The target is an alcohol dehydrogenase from Bacillales.

Target sequence: MKMMNAIQIPGKGEKMRLVDIPVPQPGEGQVHLRVEACGVCNGDSIAISGFAPEYPRIPGHEVIGIVKELGAGSIQWKVGQRVGIGGHGGNNHVTGLTMDGGYAEYMVAFEDRRCCAANVCRRDHL

Starting minibinder: SRFLILFFRKGPLKEKELRKKLKIFEELSDLLESNGIKISEAKPKYDKKGDKYYFDASMVYESEDD

A model of the two together, with the target as the first chain:
Amino acid sequence: MKMMNAIQIPGKGEKMRLVDIPVPQPGEGQVHLRVEACGVCNGDSIAISGFAPEYPRIPGHEVIGIVKELGAGSIQWKVGQRVGIGGHGGNNHVTGLTMDGGYAEYMVAFEDRRCCAANVCRRDHL
Amino acid sequence: SRFLILFFRKGPLKEKELRKKLKIFEELSDLLESNGIKISEAKPKYDKKGDKYYFDASMVYESEDD
């Protein structure tokens, strides 16, 4: 089982911890990203302060990553493509709040994100 | 080795926003250093422009190989 470093909030109101946890696998409509960079936003304080709907939670919603694997039914992106995650919405998930985000070496993301930055950042020349 | 790169957005910030970003940066820095993880970026710099502040820092996580 492949492991990764991640910065995780273990429970409501608990401090961030560095953890060694399994690399997530992409589900249907998801892609598996190797995180190159994750920006810190003031909005990350929502999860950090205990207001995510579920814990444990990995924060971070401003992500640049490389697509490493496609989940079933994923057709919009290709392996090796550099993509960005930004903003919220799409498929009723908020990266870093309702699902694990980019404070980690790897993450999964739905390819059907409505974030314009993600689609713009998919250029191979990045 | 496995890399996790965290960086902060730059920009003109109001004082309250700057304090929040600095607090998060300091918590991450303390967490990584207390776990023996080398941080290869400089400490944050900031200056005031009128009634707004800039926070310009980046943090690169570098882990030792097993």

All structures and effects on binding described here come from computational prediction, and none is measured in an experiment.

Trial 1 makes L28M, and predicted affinity is lower. Leu28, in the binder's first helix, rests against target Ile7, Met16 and Tyr103. With methionine there, the binder cannot be placed with confidence. Both side chains are hydrophobic, so this patch may prefer leucine's compact, branched shape.

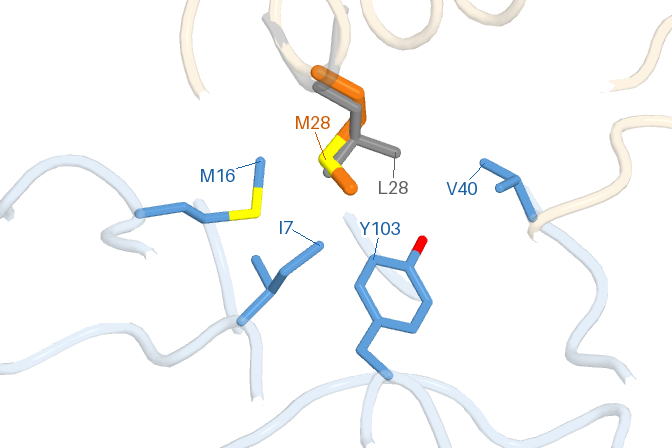
L28M near target Ile7, Met16, Val40 and Tyr103, with the old side chain gray, the new one orange and target residues blue. In every panel, a dashed line is a polar contact in that particular model; the text follows the consensus of the predictions, so the two can differ.

Trial 2, L28Y, is predicted to bind worse than the starting design, again with an uncertain binding position. A rigid ring with a polar hydroxyl probably fits poorly in the hydrophobic space that leucine fills.

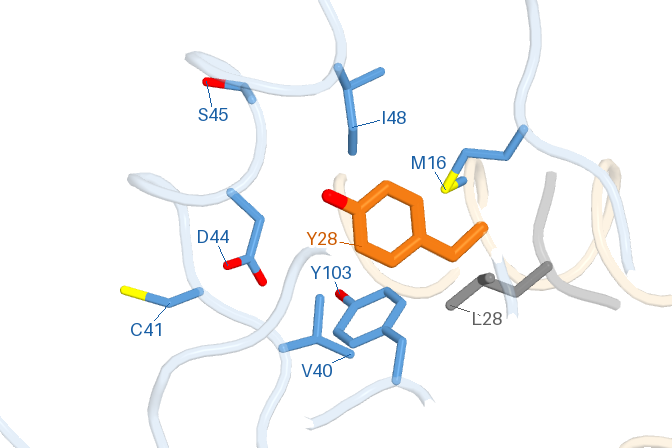
L28Y among target residues including Met16, Val40, Ile48 and Tyr103.

In trial 3, R2K+E17Y leaves predicted affinity about the same. Binder Lys2, in the opening loop, lies closer against target Glu105 than arginine does and keeps the positive charge. In the helix, Tyr17 turns a glancing contact with target Asn42 into a fuller one, and Ile24 also reaches Asn42. The added contacts bring no clear benefit, and the starting design remains the running best.

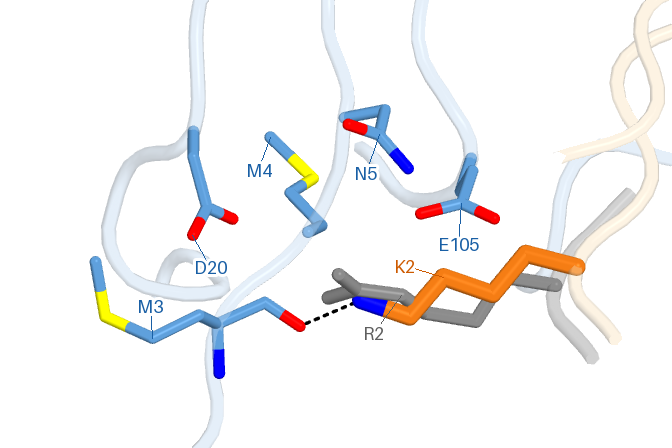
R2K near target Asn5, Asp20 and Glu105.

Trial 4 tests L28E+Y61E, and predicted affinity is lower, with no reliable placement of the binder. One glutamate puts a charge where Leu28 meets the hydrophobic patch. The other replaces Tyr61, in the binder's fourth strand, which touches and hydrogen-bonds to target Asn5. Either could be responsible.

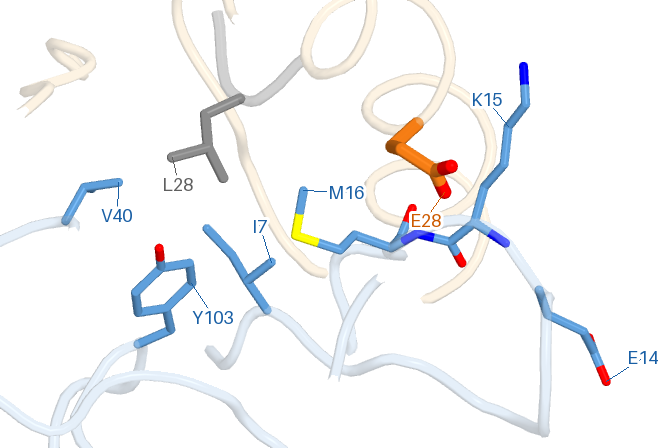
L28E laid onto the earlier pose, near target Ile7, Met16, Val40 and Tyr103.

Trial 5, K21T, is predicted to bind better and becomes the running best. Lys21 in the binder's helix leans on target Asn42, whereas threonine only grazes it. Meanwhile binder Glu17 settles against Asn42 and Phe7 reaches target Leu126. The shorter side chain may leave room for the surrounding surfaces to fit together.

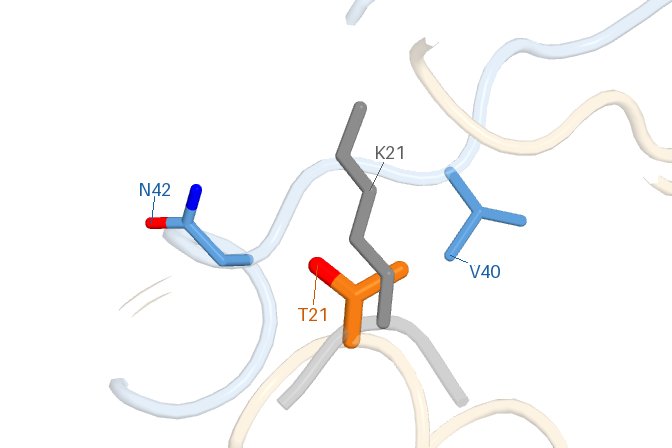
K21T beside target Val40 and Asn42.

With R9E+L31D in trial 6, predicted affinity is much lower and the binding position is unresolved. Binder Arg9, in a loop, has no lasting target contact in the running best, while Leu31 in the helix covers target Ile7, Met16, Arg17 and Leu18. A carboxylate on that largely hydrophobic surface is the likelier cause, though the pair does not isolate it.

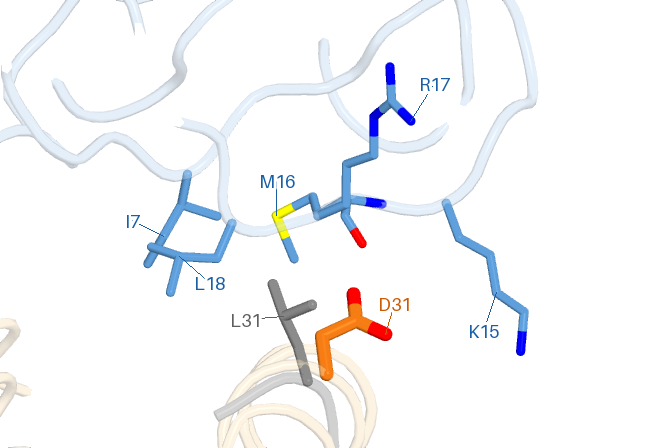
L31D near target Ile7, Met16, Arg17 and Leu18.

Trial 7, E17F+Y61F, makes little difference to predicted affinity and is not kept. Binder Phe17 meets target Asn42 as glutamate does. Phe61, lacking the hydroxyl, loses both the hydrogen bond and the steady contact with target Asn5. Binder Phe3 picks up Asn5 and Leu6 gains Cys38, while Leu31 leaves Leu18, so gains and losses may cancel.

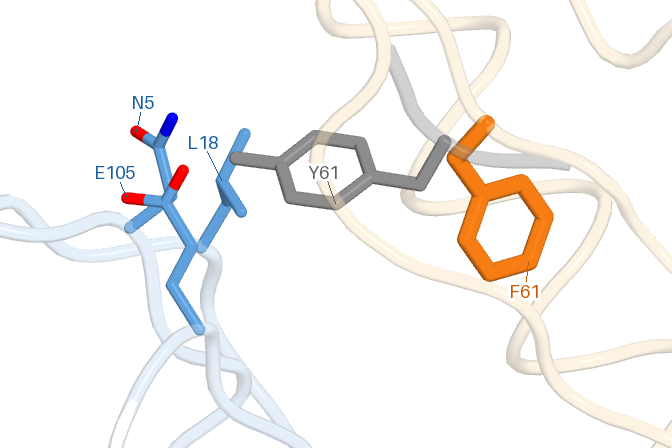
Y61F near target Asn5, Leu18 and Glu105.

Trial 8 introduces I5R+E27Q, and predicted affinity is higher, making this the running best. In the binder's first strand, Arg5 keeps isoleucine's contact with target Ala37 and its backbone hydrogen bond to Cys38. Gln27 in the helix, like glutamate, only skims target Met16 and Ile48. The gains appear elsewhere: binder Arg2 forms a salt bridge with target Asp20, and Leu4 adds Asn5 and Ala6. The strand may be better seated, but neither mutation can be credited alone.

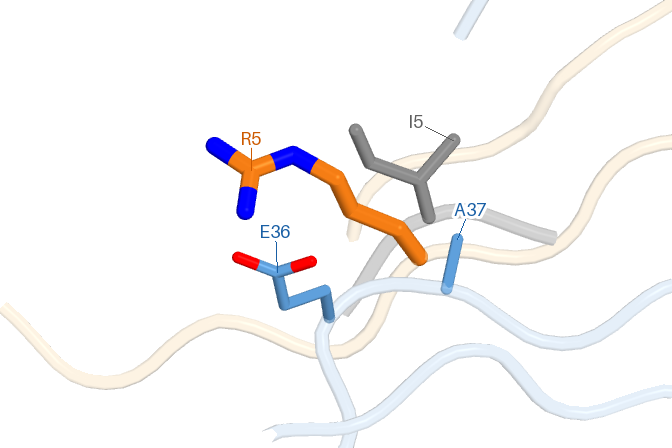
I5R beside target Glu36 and Ala37.

Trial 9, R2W+D66N, is predicted to bind much worse. Binder Arg2 forms salt bridges with target Asp20 and Glu105, whereas uncharged Trp2 finds no stable partner. The binder shifts, and its Leu4 loses target Asn5, Ala6 and Ala104. Binder position 66 has no steady contact before or after, which points to the lost positive charge.

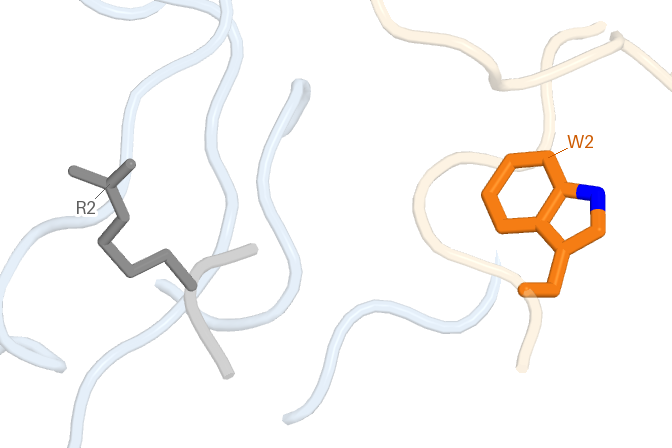
R2W, with the old binder laid onto the new pose and no target residue close enough to draw.

Predicted affinity is higher for trial 10, L4I+F7I, and both mutations carry forward. Binder Ile4 keeps leucine's contacts with target Asn5, Ala6, Ile7, Tyr103 and Ala104. Binder Ile7 gives up the ring's side contacts with target Ala37, Cys38 and Gly39, but retains Leu126 and the backbone hydrogen bonds to Cys38 and Val40. Binder Phe3 gains Glu36. Isoleucine favors strand geometry, which may steady the pairing with the target's strand.

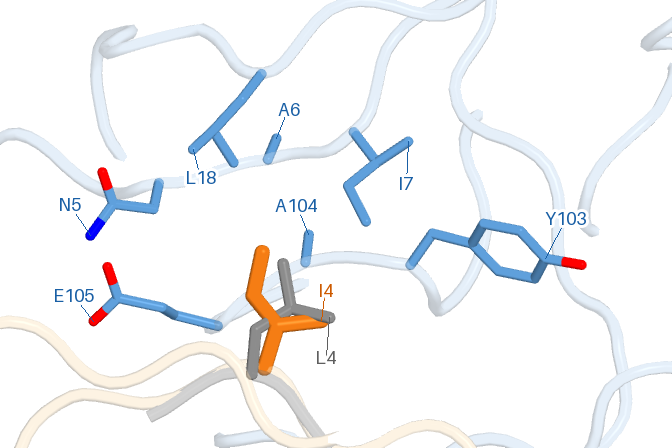
L4I among target residues including Asn5, Ala6, Ile7, Tyr103 and Ala104.

Trial 11, I7H+L31I, is predicted to bind better and takes over as the running best. Binder His7 preserves the backbone bonds and trades target Leu126 for Asp124, a plausible neighbor for a polar ring. Binder Ile31 stays on target Met16 and exchanges Ile7 and Arg17 for Leu18, remaining on a hydrophobic surface. The share due to each mutation is unknown.

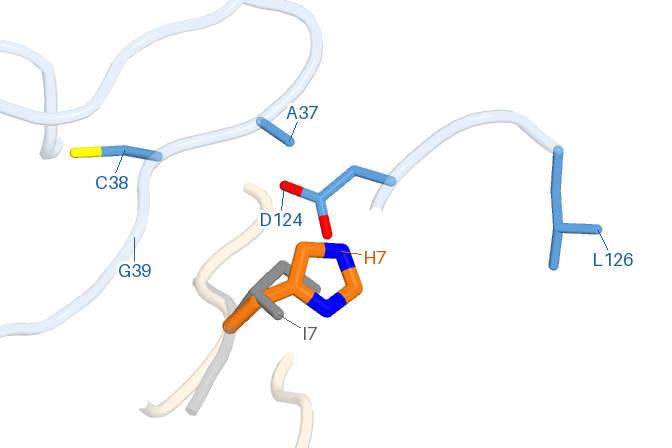
I7H near target Cys38, Gly39, Asp124 and Leu126.

In trial 12, R5G+L6E gives much lower predicted affinity. Binder Arg5 touches target Ala37 and hydrogen-bonds to the backbones of Glu36 and Cys38, while glycine only brushes Ala37 and Cys38. Binder Leu6 lies against target Val40 and Tyr103, which Glu6 abandons for Ala37. The binder moves, and its Ile4 loses Asn5, Ala6 and Tyr103. A flexible glycine next to a charge at a hydrophobic position probably disrupts the strand pairing.

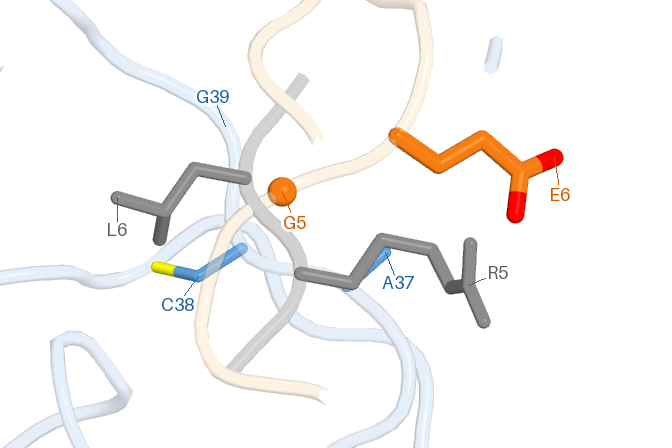
R5G+L6E near target Ala37, Cys38 and Gly39, with the old binder laid onto the new pose.

Trial 13, R9P+T21I, is predicted to bind much worse. Binder Ile21 presses against target Val40, Cys41 and Asn42, more than threonine reaches. Pro9 skims Val40 where arginine has no steady contact, and binder Leu6 loses Val40. The larger residue may crowd this spot, or proline may distort the loop leaving the strand.

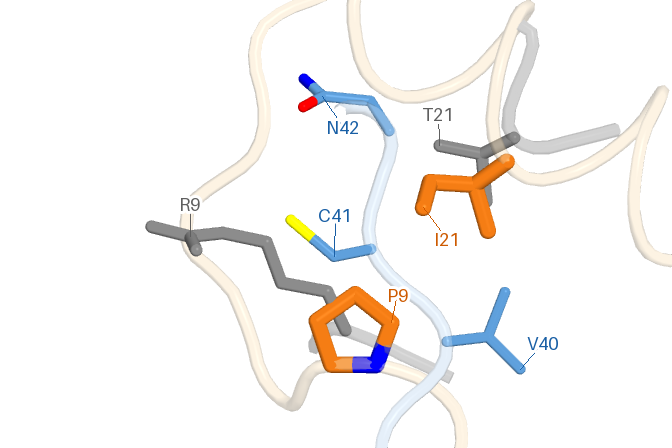
R9P+T21I near target Val40, Cys41 and Asn42.

For H7N+L28Q in trial 14, predicted affinity is much lower and no dependable arrangement of the complex emerges. Asparagine replaces the binder histidine beside target Asp124, and glutamine brings a polar amide to the patch of target Ile7, Met16 and Tyr103. The result fits the earlier sensitivity of Leu28, though Asn7 may contribute.

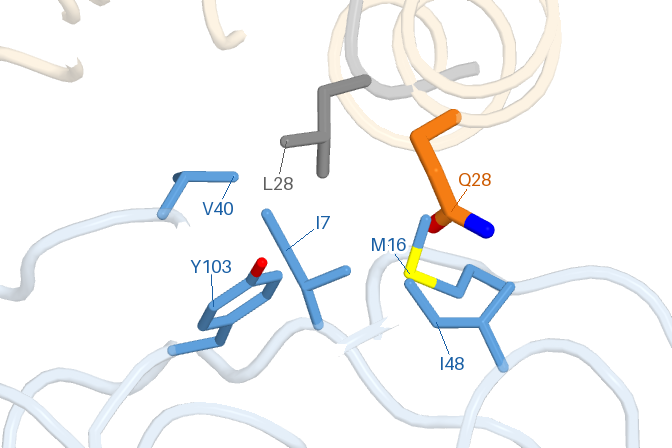
L28Q laid onto the earlier pose, near target Ile7, Met16, Val40 and Tyr103.

Trial 15, H7I+T21M, is predicted to bind worse. Binder Ile7 holds the backbone bonds but loses target Asp124. Met21 reaches target Val40, Cys41 and Asn42, and binder Lys10 gains Cys41, yet Ile24 comes away from target Asp44 and Ser45. Bulk at position 21 may prop the helix away from the target, although the loss of histidine could also matter.

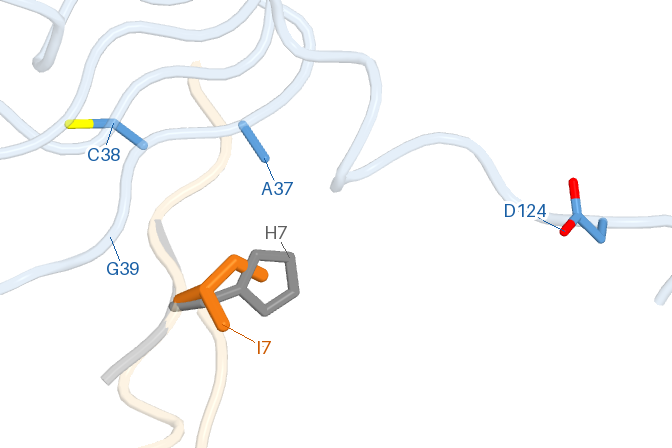
H7I near target Ala37, Cys38, Gly39 and Asp124.

Trial 16 tries R2N+L6F, and predicted affinity is much lower. Binder Asn2 replaces the salt bridge to target Glu105 with a hydrogen bond to Tyr106. Phe6 keeps target Val40 and Tyr103 and adds Cys38. Despite other new contacts, including a backbone bond from binder Arg5 to Glu36, Phe3 loses Glu36 and Ile4 loses Asn5 and Ala6. The missing charge and the larger ring could each unsettle the start of the strand.

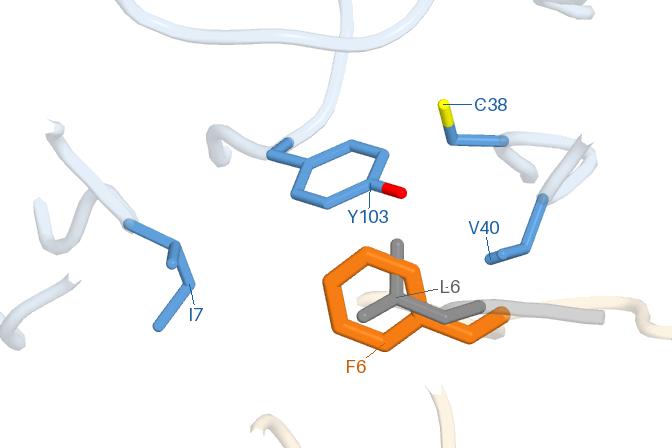
L6F among target Ile7, Cys38, Val40 and Tyr103.

Trial 17, R2E+I31G, is predicted to bind much worse, and where the binder sits becomes unclear. Binder Glu2 would face target Glu105 with a like charge in place of a salt bridge. Gly31 removes the side chain covering target Met16 and Leu18 and may also weaken the binder's helix.

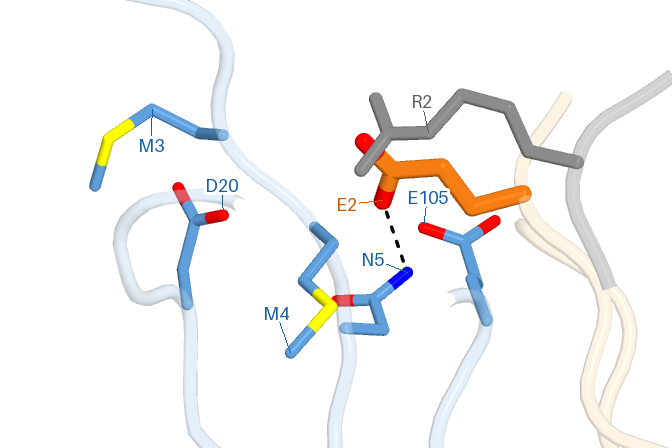
R2E near target Asn5, Asp20 and Glu105.

Predicted affinity is lower with L6F+Y61H in trial 18. Binder Phe6 again adds target Cys38. Where Tyr61 touches target Asn5 and Leu18, His61 meets Met4, Asn5 and Glu105 and hydrogen-bonds to Asp20 and Glu105. However, the binder shifts, and its Arg2 leaves Glu105 for the like-charged target Arg34. As in the other Phe6 variant, binder Phe3 loses Glu36 and Ile4 loses Asn5, suggesting that the ring displaces the strand.

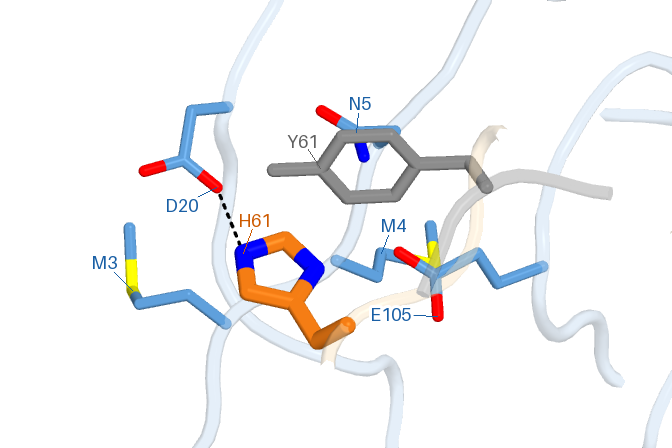
Y61H near target Met4, Asn5, Asp20 and Glu105, with the old binder laid onto the new pose.

Trial 19, R2Y+I4T, is predicted to bind much worse. Binder Tyr2 loses the salt bridge to target Glu105, and the smaller, polar Thr4 holds none of isoleucine's contacts around target Ile7 and Tyr103. The binder slides, with Phe3 and Arg5 both leaving target Glu36. Removing a charged and a hydrophobic anchor together probably frees this end of the strand.

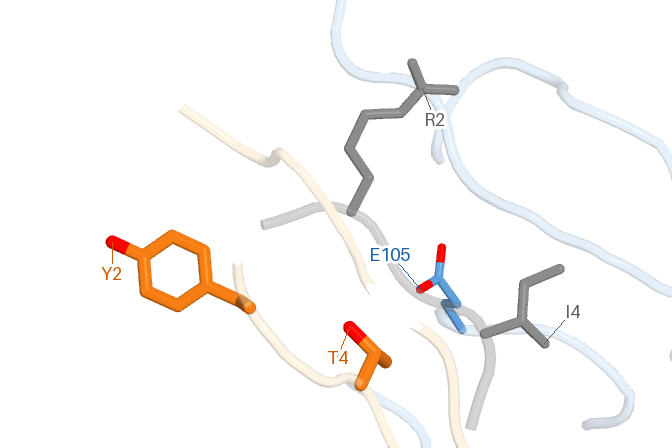
R2Y+I4T with target Glu105, the old binder laid onto the new pose.

The best design overall comes from trial 11 and differs from the start by L4I+I5R+F7H+K21T+E27Q+L31I. Its predicted affinity is much higher than the starting design's, and its interface is modelled with confidence.

Final minibinder: SRFIRLHFRKGPLKEKELRKTLKIFEQLSDILESNGIKISEAKPKYDKKGDKYYFDASMVYESEDD

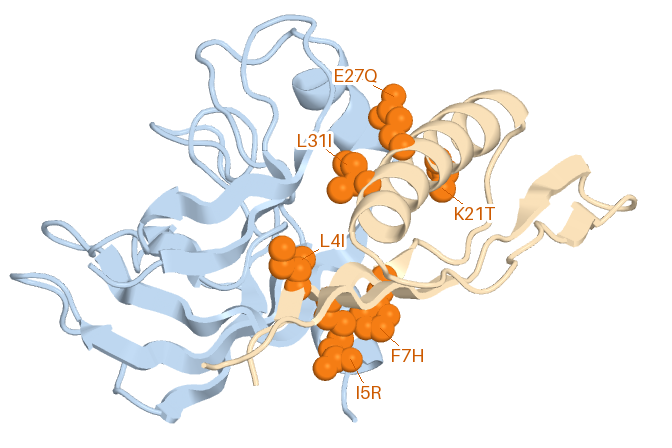
The final complex, with the target pale blue, the binder pale orange and side chains that differ from the start as orange spheres.

For this target, the predictions favor a binder strand that pairs through positions 5 and 7 with the backbone of target Cys38 and Val40. Its hydrophobic face needs aliphatic residues: Ile4 against target Ile7, Tyr103 and Ala104, and Leu6 against Val40 and Tyr103. The other face accepts polar groups, with Arg5 near target Glu36 and His7 near Asp124. Binder position 2 favors a positive charge beside target Glu105.

Along the binder's helix, the predictions favor Leu28 on target Ile7, Met16 and Tyr103, isoleucine or leucine at 31 near Met16 and Leu18, and Ile24 spanning Val40 to Ile48. A small threonine suits position 21, while position 17 appears tolerant.

They argue against replacing Leu28 or enlarging position 21. With less certainty, since these mutations come in pairs, they also disfavor losing the positive charge at 2, glycine or proline in or just after the first strand, a ring at 6, and polar, acidic or absent side chains at the hydrophobic anchors. Extra contacts seem to offer little when they unseat the strand or helix.